Q: What is the target, and where does the binder sit?

A: It is a glutaredoxin domain-containing protein. The binder, a nanobody, is modelled against a helix and the neighbouring strands and loops. All structures and changes in binding described here are predictions, not measurements.

Q: The target sequence is: MKQIDWYYHRNSCNSCTKAQEFLEQNNLTPVETVNCKKEPIDAGELKERLKKVDRVLVTRGKKILELDPKADAEEILSTAIGRSGNLRAPSMRQGSLLLVGYNDEIYTRLQ

The starting nanobody, numbered sequentially rather than by an antibody scheme, is: QVQLQESGGGLVQAGDSLRLSCAASGRTDDIEYMGWFRQAPGKEREFVAASRFSTYYADSVKGRFTISRNNAKNTVYLQMNSLKPEDTAVYYCVAAEFLWIKLLHRRGVYDYWGQGTQVTVSS

Here is the predicted structure of the unmutated complex.
Amino acid sequence: MKQIDWYYHRNSCNSCTKAQEFLEQNNLTPVETVNCKKEPIDAGELKERLKKVDRVLVTRGKKILELDPKADAEEILSTAIGRSGNLRAPSMRQGSLLLVGYNDEIYTRLQ
Amino acid sequence: QVQLQESGGGLVQAGDSLRLSCAASGRTDDIEYMGWFRQAPGKEREFVAASRFSTYYADSVKGRFTISRNNAKNTVYLQMNSLKPEDTAVYYCVAAEFLWIKLLHRRGVYDYWGQGTQVTVSS
């Protein structure tokens, strides 16, 4: 399984606990770990981080939205950014693939 | 913004037990991991034990040392049984808001360190 470039984490979050368990079980240690409380990723920072991304997968309940940063920029911001104005946790980038949120299916898309 | 205060160190004989305590104060709500490192004379700091949902131990202390935690008091304990002269060290309390478990033996992943408490085990 390929390296995770960055991982965005929130403490006291069940989904983030499951994400960490998955990464640990698969012997994946992200190059960068971002704590959402200390270093929140807002819409501006997300736009910057999207420059290396060509596929975005965002959870919506049990569903996974597949979005293109070039074609779907507004939908990415509306679905990946929570009501606080910051990126939803957990999130991670593997190469050009960005995953936002957690459900039972989304991590099957990792390469 | 988090302070760690160790206590319980001292001089004991081989085979004795000691219990170390470490109280955390300050902004402790975000502390997920607490644990212990030690530094013997002339050596680097080395991992001893850590606690979150599970407990983790260095091979050299497994079965003899037990880490436990009282979250209501923001306190972590190290029960050290069957002490050996080679357990002589300064014991440091450590804490982290987040770390990768496979890296928990590395001192660099811990955000906060106590001042240390001396444990001396005579033969």

Call the best design so far the parent sequence. What do the binder mutations p.Tyr33Arg and p.Glu97Asp do?

A: Tyr33 in CDR1 hydrogen-bonds to target Gln20, while Glu97 in CDR3 has a backbone hydrogen bond with target Asn11 and a salt bridge to Lys38. The variant underperforms badly in silico and is dropped. No reliable pose emerges, and neither mutation can be blamed alone.

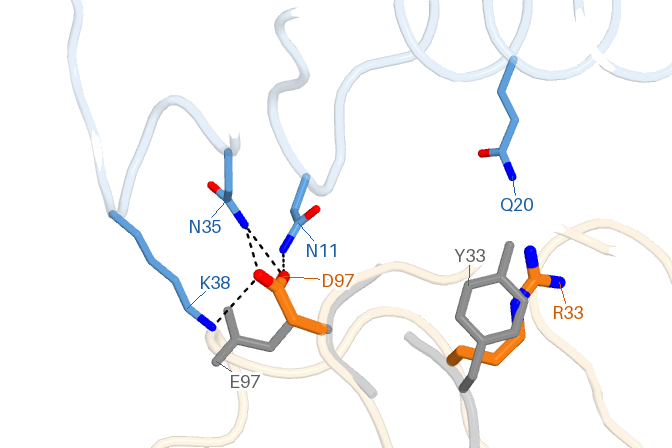
Mutations p.Tyr33Arg and p.Glu97Asp, old side chains gray and new orange, with target Asn11, Gln20, Asn35 and Lys38 in blue. In every panel, a dashed line is a polar contact in that particular model; some don't hold up in repeat predictions, and the text doesn't count them.

Q: What about p.Glu32Asn, p.Phe98Leu and p.Trp100Phe?

A: Glu32 in CDR1 rests against target Asn11. In CDR3, Phe98 contacts target His9, Gln20 and Thr33, while Trp100 lies against target Tyr7, Gln20, Leu23, Glu24, Thr29 and Pro30 and hydrogen-bonds to Thr33. This variant outperforms the start in silico and becomes the parent sequence.

Asn32 hydrogen-bonds to target Asn11 and Gln20, Leu98 keeps His9 and Thr33, and Phe100 covers much the same patch as tryptophan. Binder Tyr33 switches its hydrogen bond to target Glu24. Better polar pairing beside smaller hydrophobic groups may help, but the credit cannot be divided.

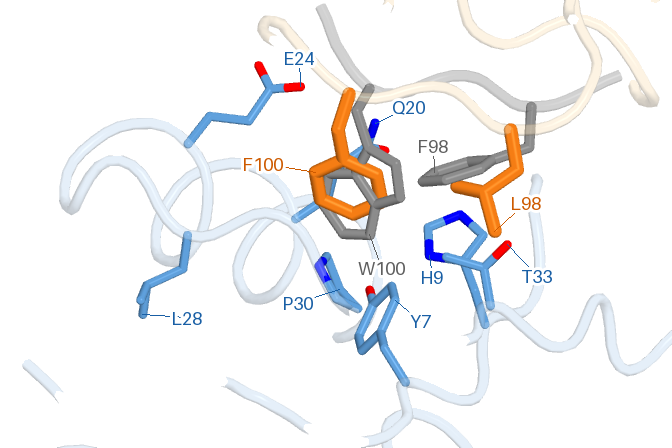
Mutations p.Phe98Leu and p.Trp100Phe with target Tyr7, His9, Gln20, Glu24, Pro30 and Thr33.

Q: And p.Phe53Tyr, p.Tyr56Phe and p.Leu98Lys?

A: In CDR2, Phe53 lies on target Thr17, Gln20, Glu21 and Glu24, and Tyr56 grazes Glu24. Leu98 contacts target His9 and Thr33. In silico, the trio greatly underperforms the parent sequence and cannot be placed confidently. Burying a charge at 98 is one possible cause.

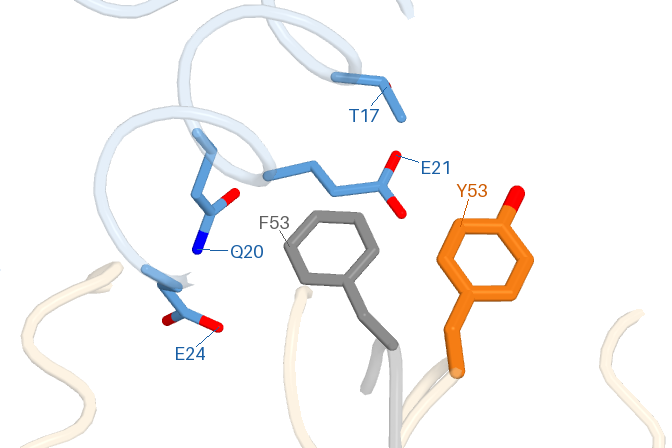
Mutation p.Phe53Tyr laid onto the earlier pose, with target Thr17, Gln20, Glu21 and Glu24.

Q: What does p.Phe100Asn do?

A: Phe100 nestles among target Tyr7, Gln20, Leu23, Glu24, Pro30 and Thr33. Its replacement underperforms severely in silico, leaving no dependable pose. A small polar amide probably cannot cover this partly hydrophobic patch as an aromatic ring does.

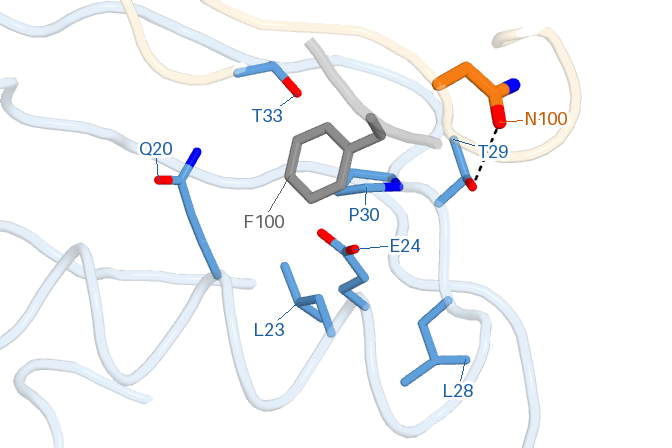
Mutation p.Phe100Asn with target Gln20, Leu23, Glu24, Pro30 and Thr33.

Q: How about p.Asn32Glu?

A: Asn32 hydrogen-bonds to target Asn11 and Gln20. The reversion underperforms by a wide margin in silico, with no convincing pose. Glutamate's side chain cannot donate hydrogen bonds, which may matter here, although the starting design accommodates it alongside a different CDR3.

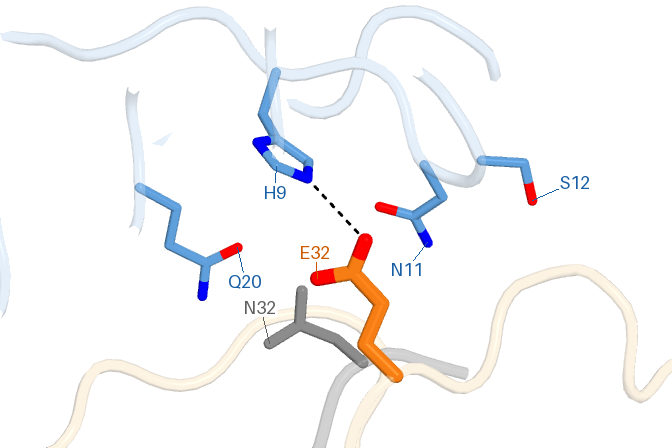
Mutation p.Asn32Glu with target His9, Asn11, Ser12 and Gln20.

Q: What of p.Tyr33Leu, p.Leu98Asn and p.Ile101Arg?

A: Tyr33 hydrogen-bonds to target Glu24, which both it and CDR3's Ile101 lean against, and Leu98 meets target His9 and Thr33. The combination heavily underperforms in silico. Its placement is uncertain, perhaps because three packing residues change at once.

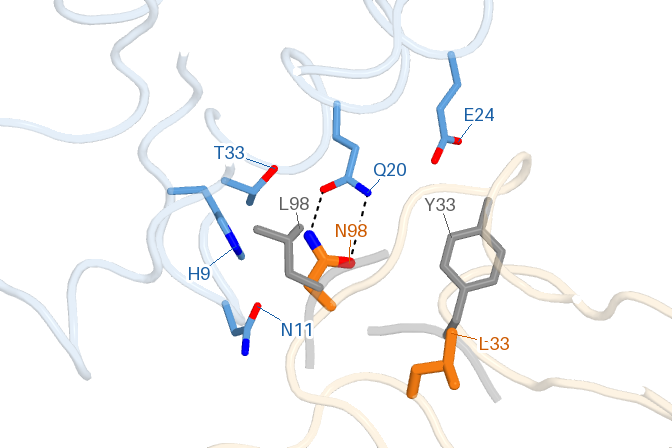
Mutations p.Tyr33Leu and p.Leu98Asn with target His9, Asn11, Gln20, Glu24 and Thr33.

Q: And p.Ile101Pro?

A: Ile101 rests on target Glu24. Proline outperforms it in silico and is carried forward. Pro101 keeps that contact while the pose shifts: binder Arg52 gains a hydrogen bond to target Gln20, and binder Ser54 and Tyr56 to Glu24, though binder Asp30 loses its bonds to Asn11 and Lys37. Proline restricts the backbone and may hold CDR3 in a suitable shape.

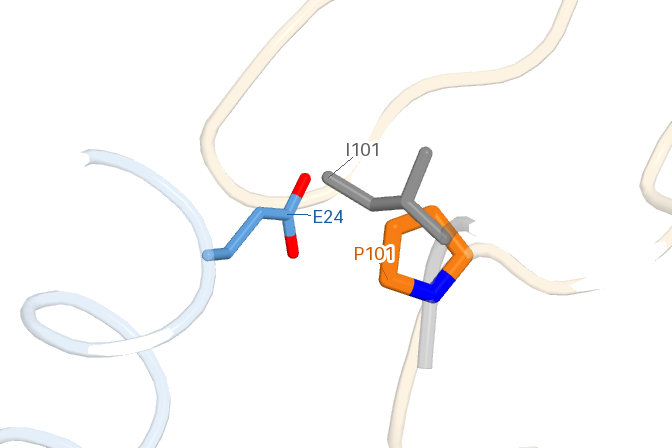
Mutation p.Ile101Pro with target Glu24.

Q: What happens with p.Ser54Ile and p.Tyr56Ser?

A: Both CDR2 residues hydrogen-bond to target Glu24, Ser54 through a backbone bond. In silico the pair underperforms sharply. Neither replacement keeps a steady contact, and binder Phe53 and Pro101 also leave Glu24. Loosening around that glutamate plausibly outweighs the contacts gained elsewhere.

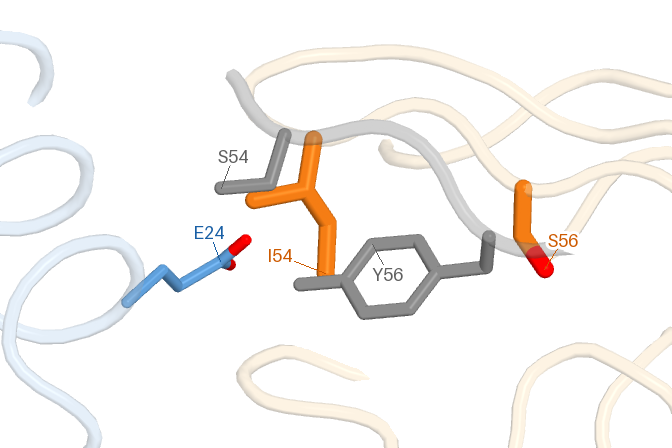
Mutations p.Ser54Ile and p.Tyr56Ser with target Glu24.

Q: What about p.Tyr33Leu alone?

A: Tyr33 both presses on target Glu24 and hydrogen-bonds to it. Leucine greatly underperforms in silico. It makes no lasting contact, and the pose shifts, restoring binder Asp30's bonds but breaking those of Ser54 and Tyr56. Tyrosine's reach and hydroxyl probably both matter.

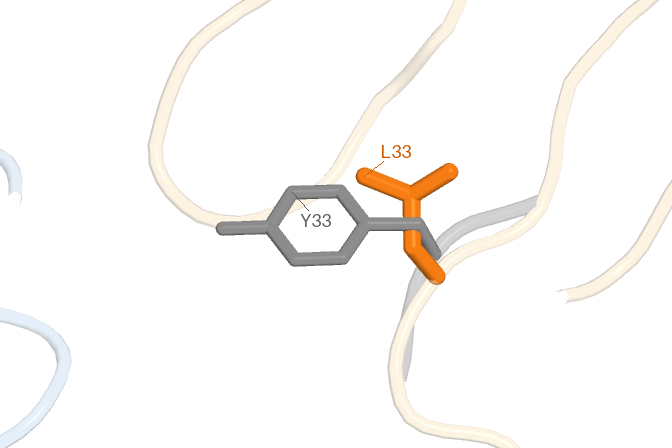
Mutation p.Tyr33Leu, with the old binder laid onto the new pose.

Q: How does p.Phe53Lys fare?

A: Phe53 covers Thr17, Gln20, Glu21 and Glu24 on the target helix. The variant underperforms drastically in silico and yields no trustworthy pose. Despite the nearby acids, a positive charge apparently cannot replace the ring's packing in this parent sequence.

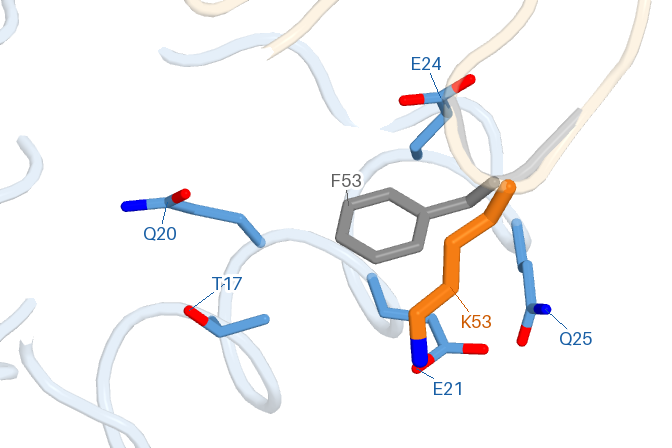
Mutation p.Phe53Lys laid onto the earlier pose, with target Thr17, Gln20, Glu21, Glu24 and Gln25.

Q: And p.Asp29Asn?

A: Asp29 in CDR1 only brushes target Ser12. The variant roughly matches the parent sequence in silico and is not kept. Asn29 brushes the same serine, so charge seems unimportant at this edge.

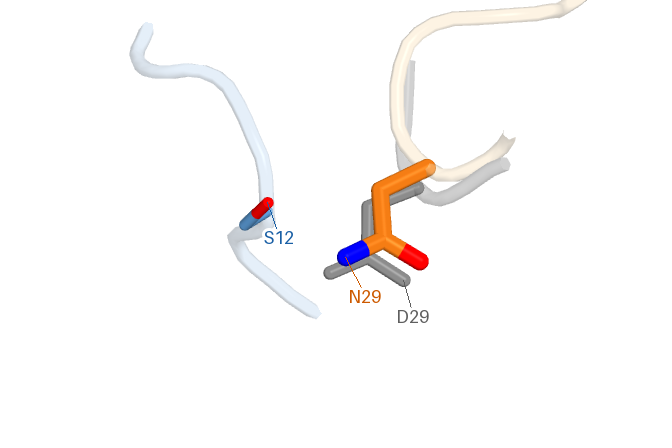
Mutation p.Asp29Asn with target Ser12.

Q: What do p.Ser54Trp, p.Glu97Asp and p.Phe100Trp do?

A: Ser54 has its backbone bond with target Glu24, Glu97 currently lacks a steady partner, and Phe100 contacts target Tyr7, Gln20, Leu23, Pro30 and Thr33. This set underperforms in silico. Trp54 lies on target Glu24 and Gln25, Asp97 stays unengaged, and Trp100 fills the aromatic site, hydrogen-bonding to target Thr33. Binder Tyr33 loses its packing against Glu24, so the added bulk may disturb the fit.

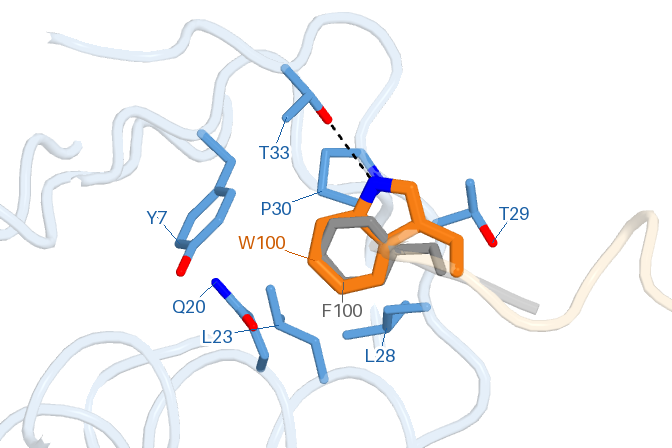
Mutation p.Phe100Trp with target Tyr7, Gln20, Leu23, Thr29, Pro30 and Thr33.

Q: How about p.Ser54Lys?

A: Ser54 offers the backbone bond with target Glu24. Lysine performs about equally in silico, so serine stays. Lys54 retains the bond, lies along target Glu24 and Gln25, and hydrogen-bonds to Asn27. These extra contacts bring no clear predicted gain, perhaps because ordering a flexible side chain has a cost.

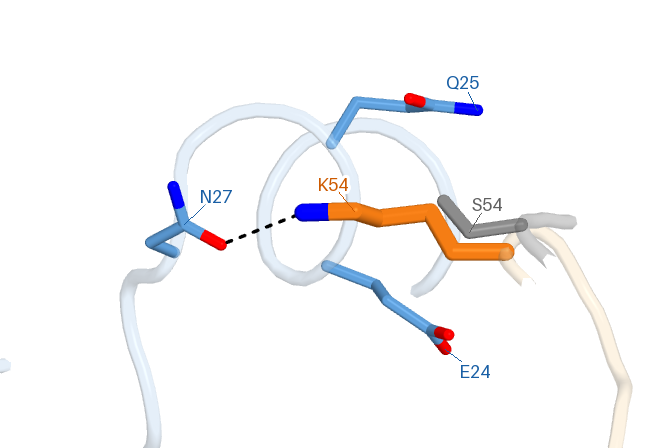
Mutation p.Ser54Lys with target Glu24, Gln25 and Asn27.

Q: And p.Phe53Asn?

A: Phe53 still spans target Thr17, Gln20, Glu21 and Glu24. Asparagine underperforms by far in silico, with no reliable placement. This parent sequence again appears to depend on the ring.

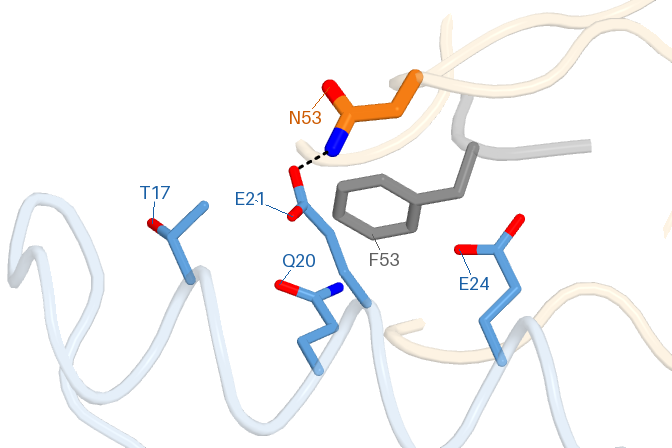
Mutation p.Phe53Asn with target Thr17, Gln20, Glu21 and Glu24.

Q: What does p.Val109Ala do?

A: Val109 in CDR3 has no stable contact with the target. In silico, alanine outperforms it and joins the parent sequence. Ala109 has none either, but the pose shifts. Binder Asp30 regains its backbone bond with target Asn11 and salt bridge to Lys37, while binder Ser54 and Tyr56 lose their bonds to Glu24 and binder Arg27 nears the like-charged Lys37. The contacts alone do not explain the gain; an indirect effect on loop shape is possible.

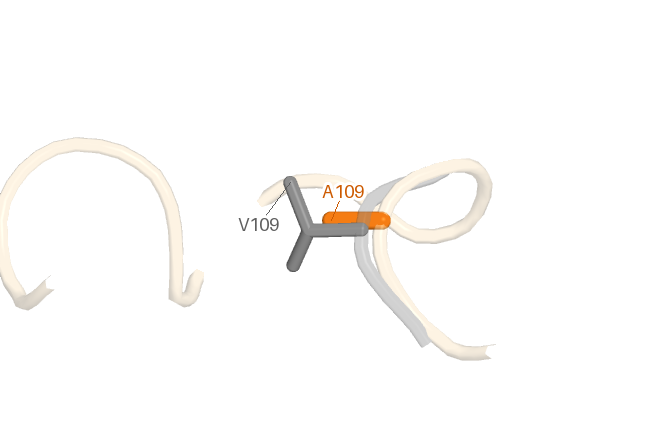
Mutation p.Val109Ala, with the old binder laid onto the new pose.

Q: What about p.Phe53Lys with p.Leu103His?

A: Phe53 sits on target Thr17, Gln20, Glu21 and Glu24, while Leu103 in CDR3 has no steady partner. The pair outperforms the parent sequence in silico and is kept. Lys53 only skims target Thr17 and Glu21, and His103 grazes target Thr29. Binder Arg52, however, now rests against target Gln20 and forms a salt bridge with Glu24, which may compensate for the ring. Since p.Phe53Lys alone fares so poorly earlier, its effect seems to depend on Ala109, His103 or both.

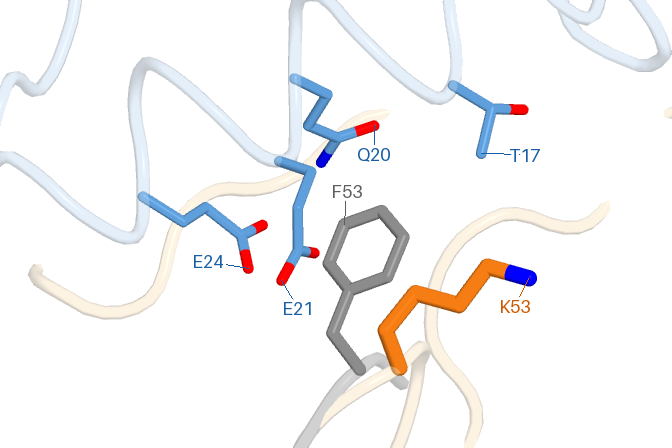
Mutation p.Phe53Lys with target Thr17, Gln20, Glu21 and Glu24.

Q: Which design is best overall?

A: The one carrying p.Glu32Asn, p.Phe53Lys, p.Phe98Leu, p.Trp100Phe, p.Ile101Pro, p.Leu103His and p.Val109Ala. It far outperforms the start in silico, with a confidently predicted interface.

Its sequence is: QVQLQESGGGLVQAGDSLRLSCAASGRTDDINYMGWFRQAPGKEREFVAASRKSTYYADSVKGRFTISRNNAKNTVYLQMNSLKPEDTAVYYCVAAELLFPKHLHRRGAYDYWGQGTQVTVSS

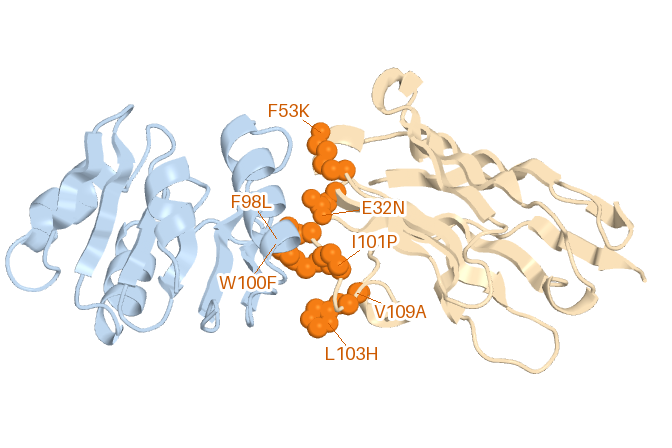
The final complex, target pale blue and binder pale orange, with side chains that differ from the start as orange spheres.

Q: What does this target want from a binder?

A: The predictions favor a hydrophobic CDR3 core: an aromatic ring at 100 against target Tyr7, Leu23 and Pro30, a nonpolar residue at 98 against His9 and Thr33, and proline at 101. Around it they favor hydrogen-bond donors, with Asn32 for target Gln20 and Tyr33 for Glu24. Complementary charges complete the modelled interface: binder Arg52 meets target Glu21 and Glu24, Asp30 meets target Lys37, and Glu97 and Asp111 meet target Lys38. Away from the contacts, alanine is preferred to valine at 109.

They disfavor a small polar residue at 100, leucine at 33 and, with this CDR3, glutamate at 32. Polar residues at 98 are suspect, though never tested alone. Removing the ring at 53 is favored only in the company of Ala109 and His103, so each substitution needs judging in its own parent sequence.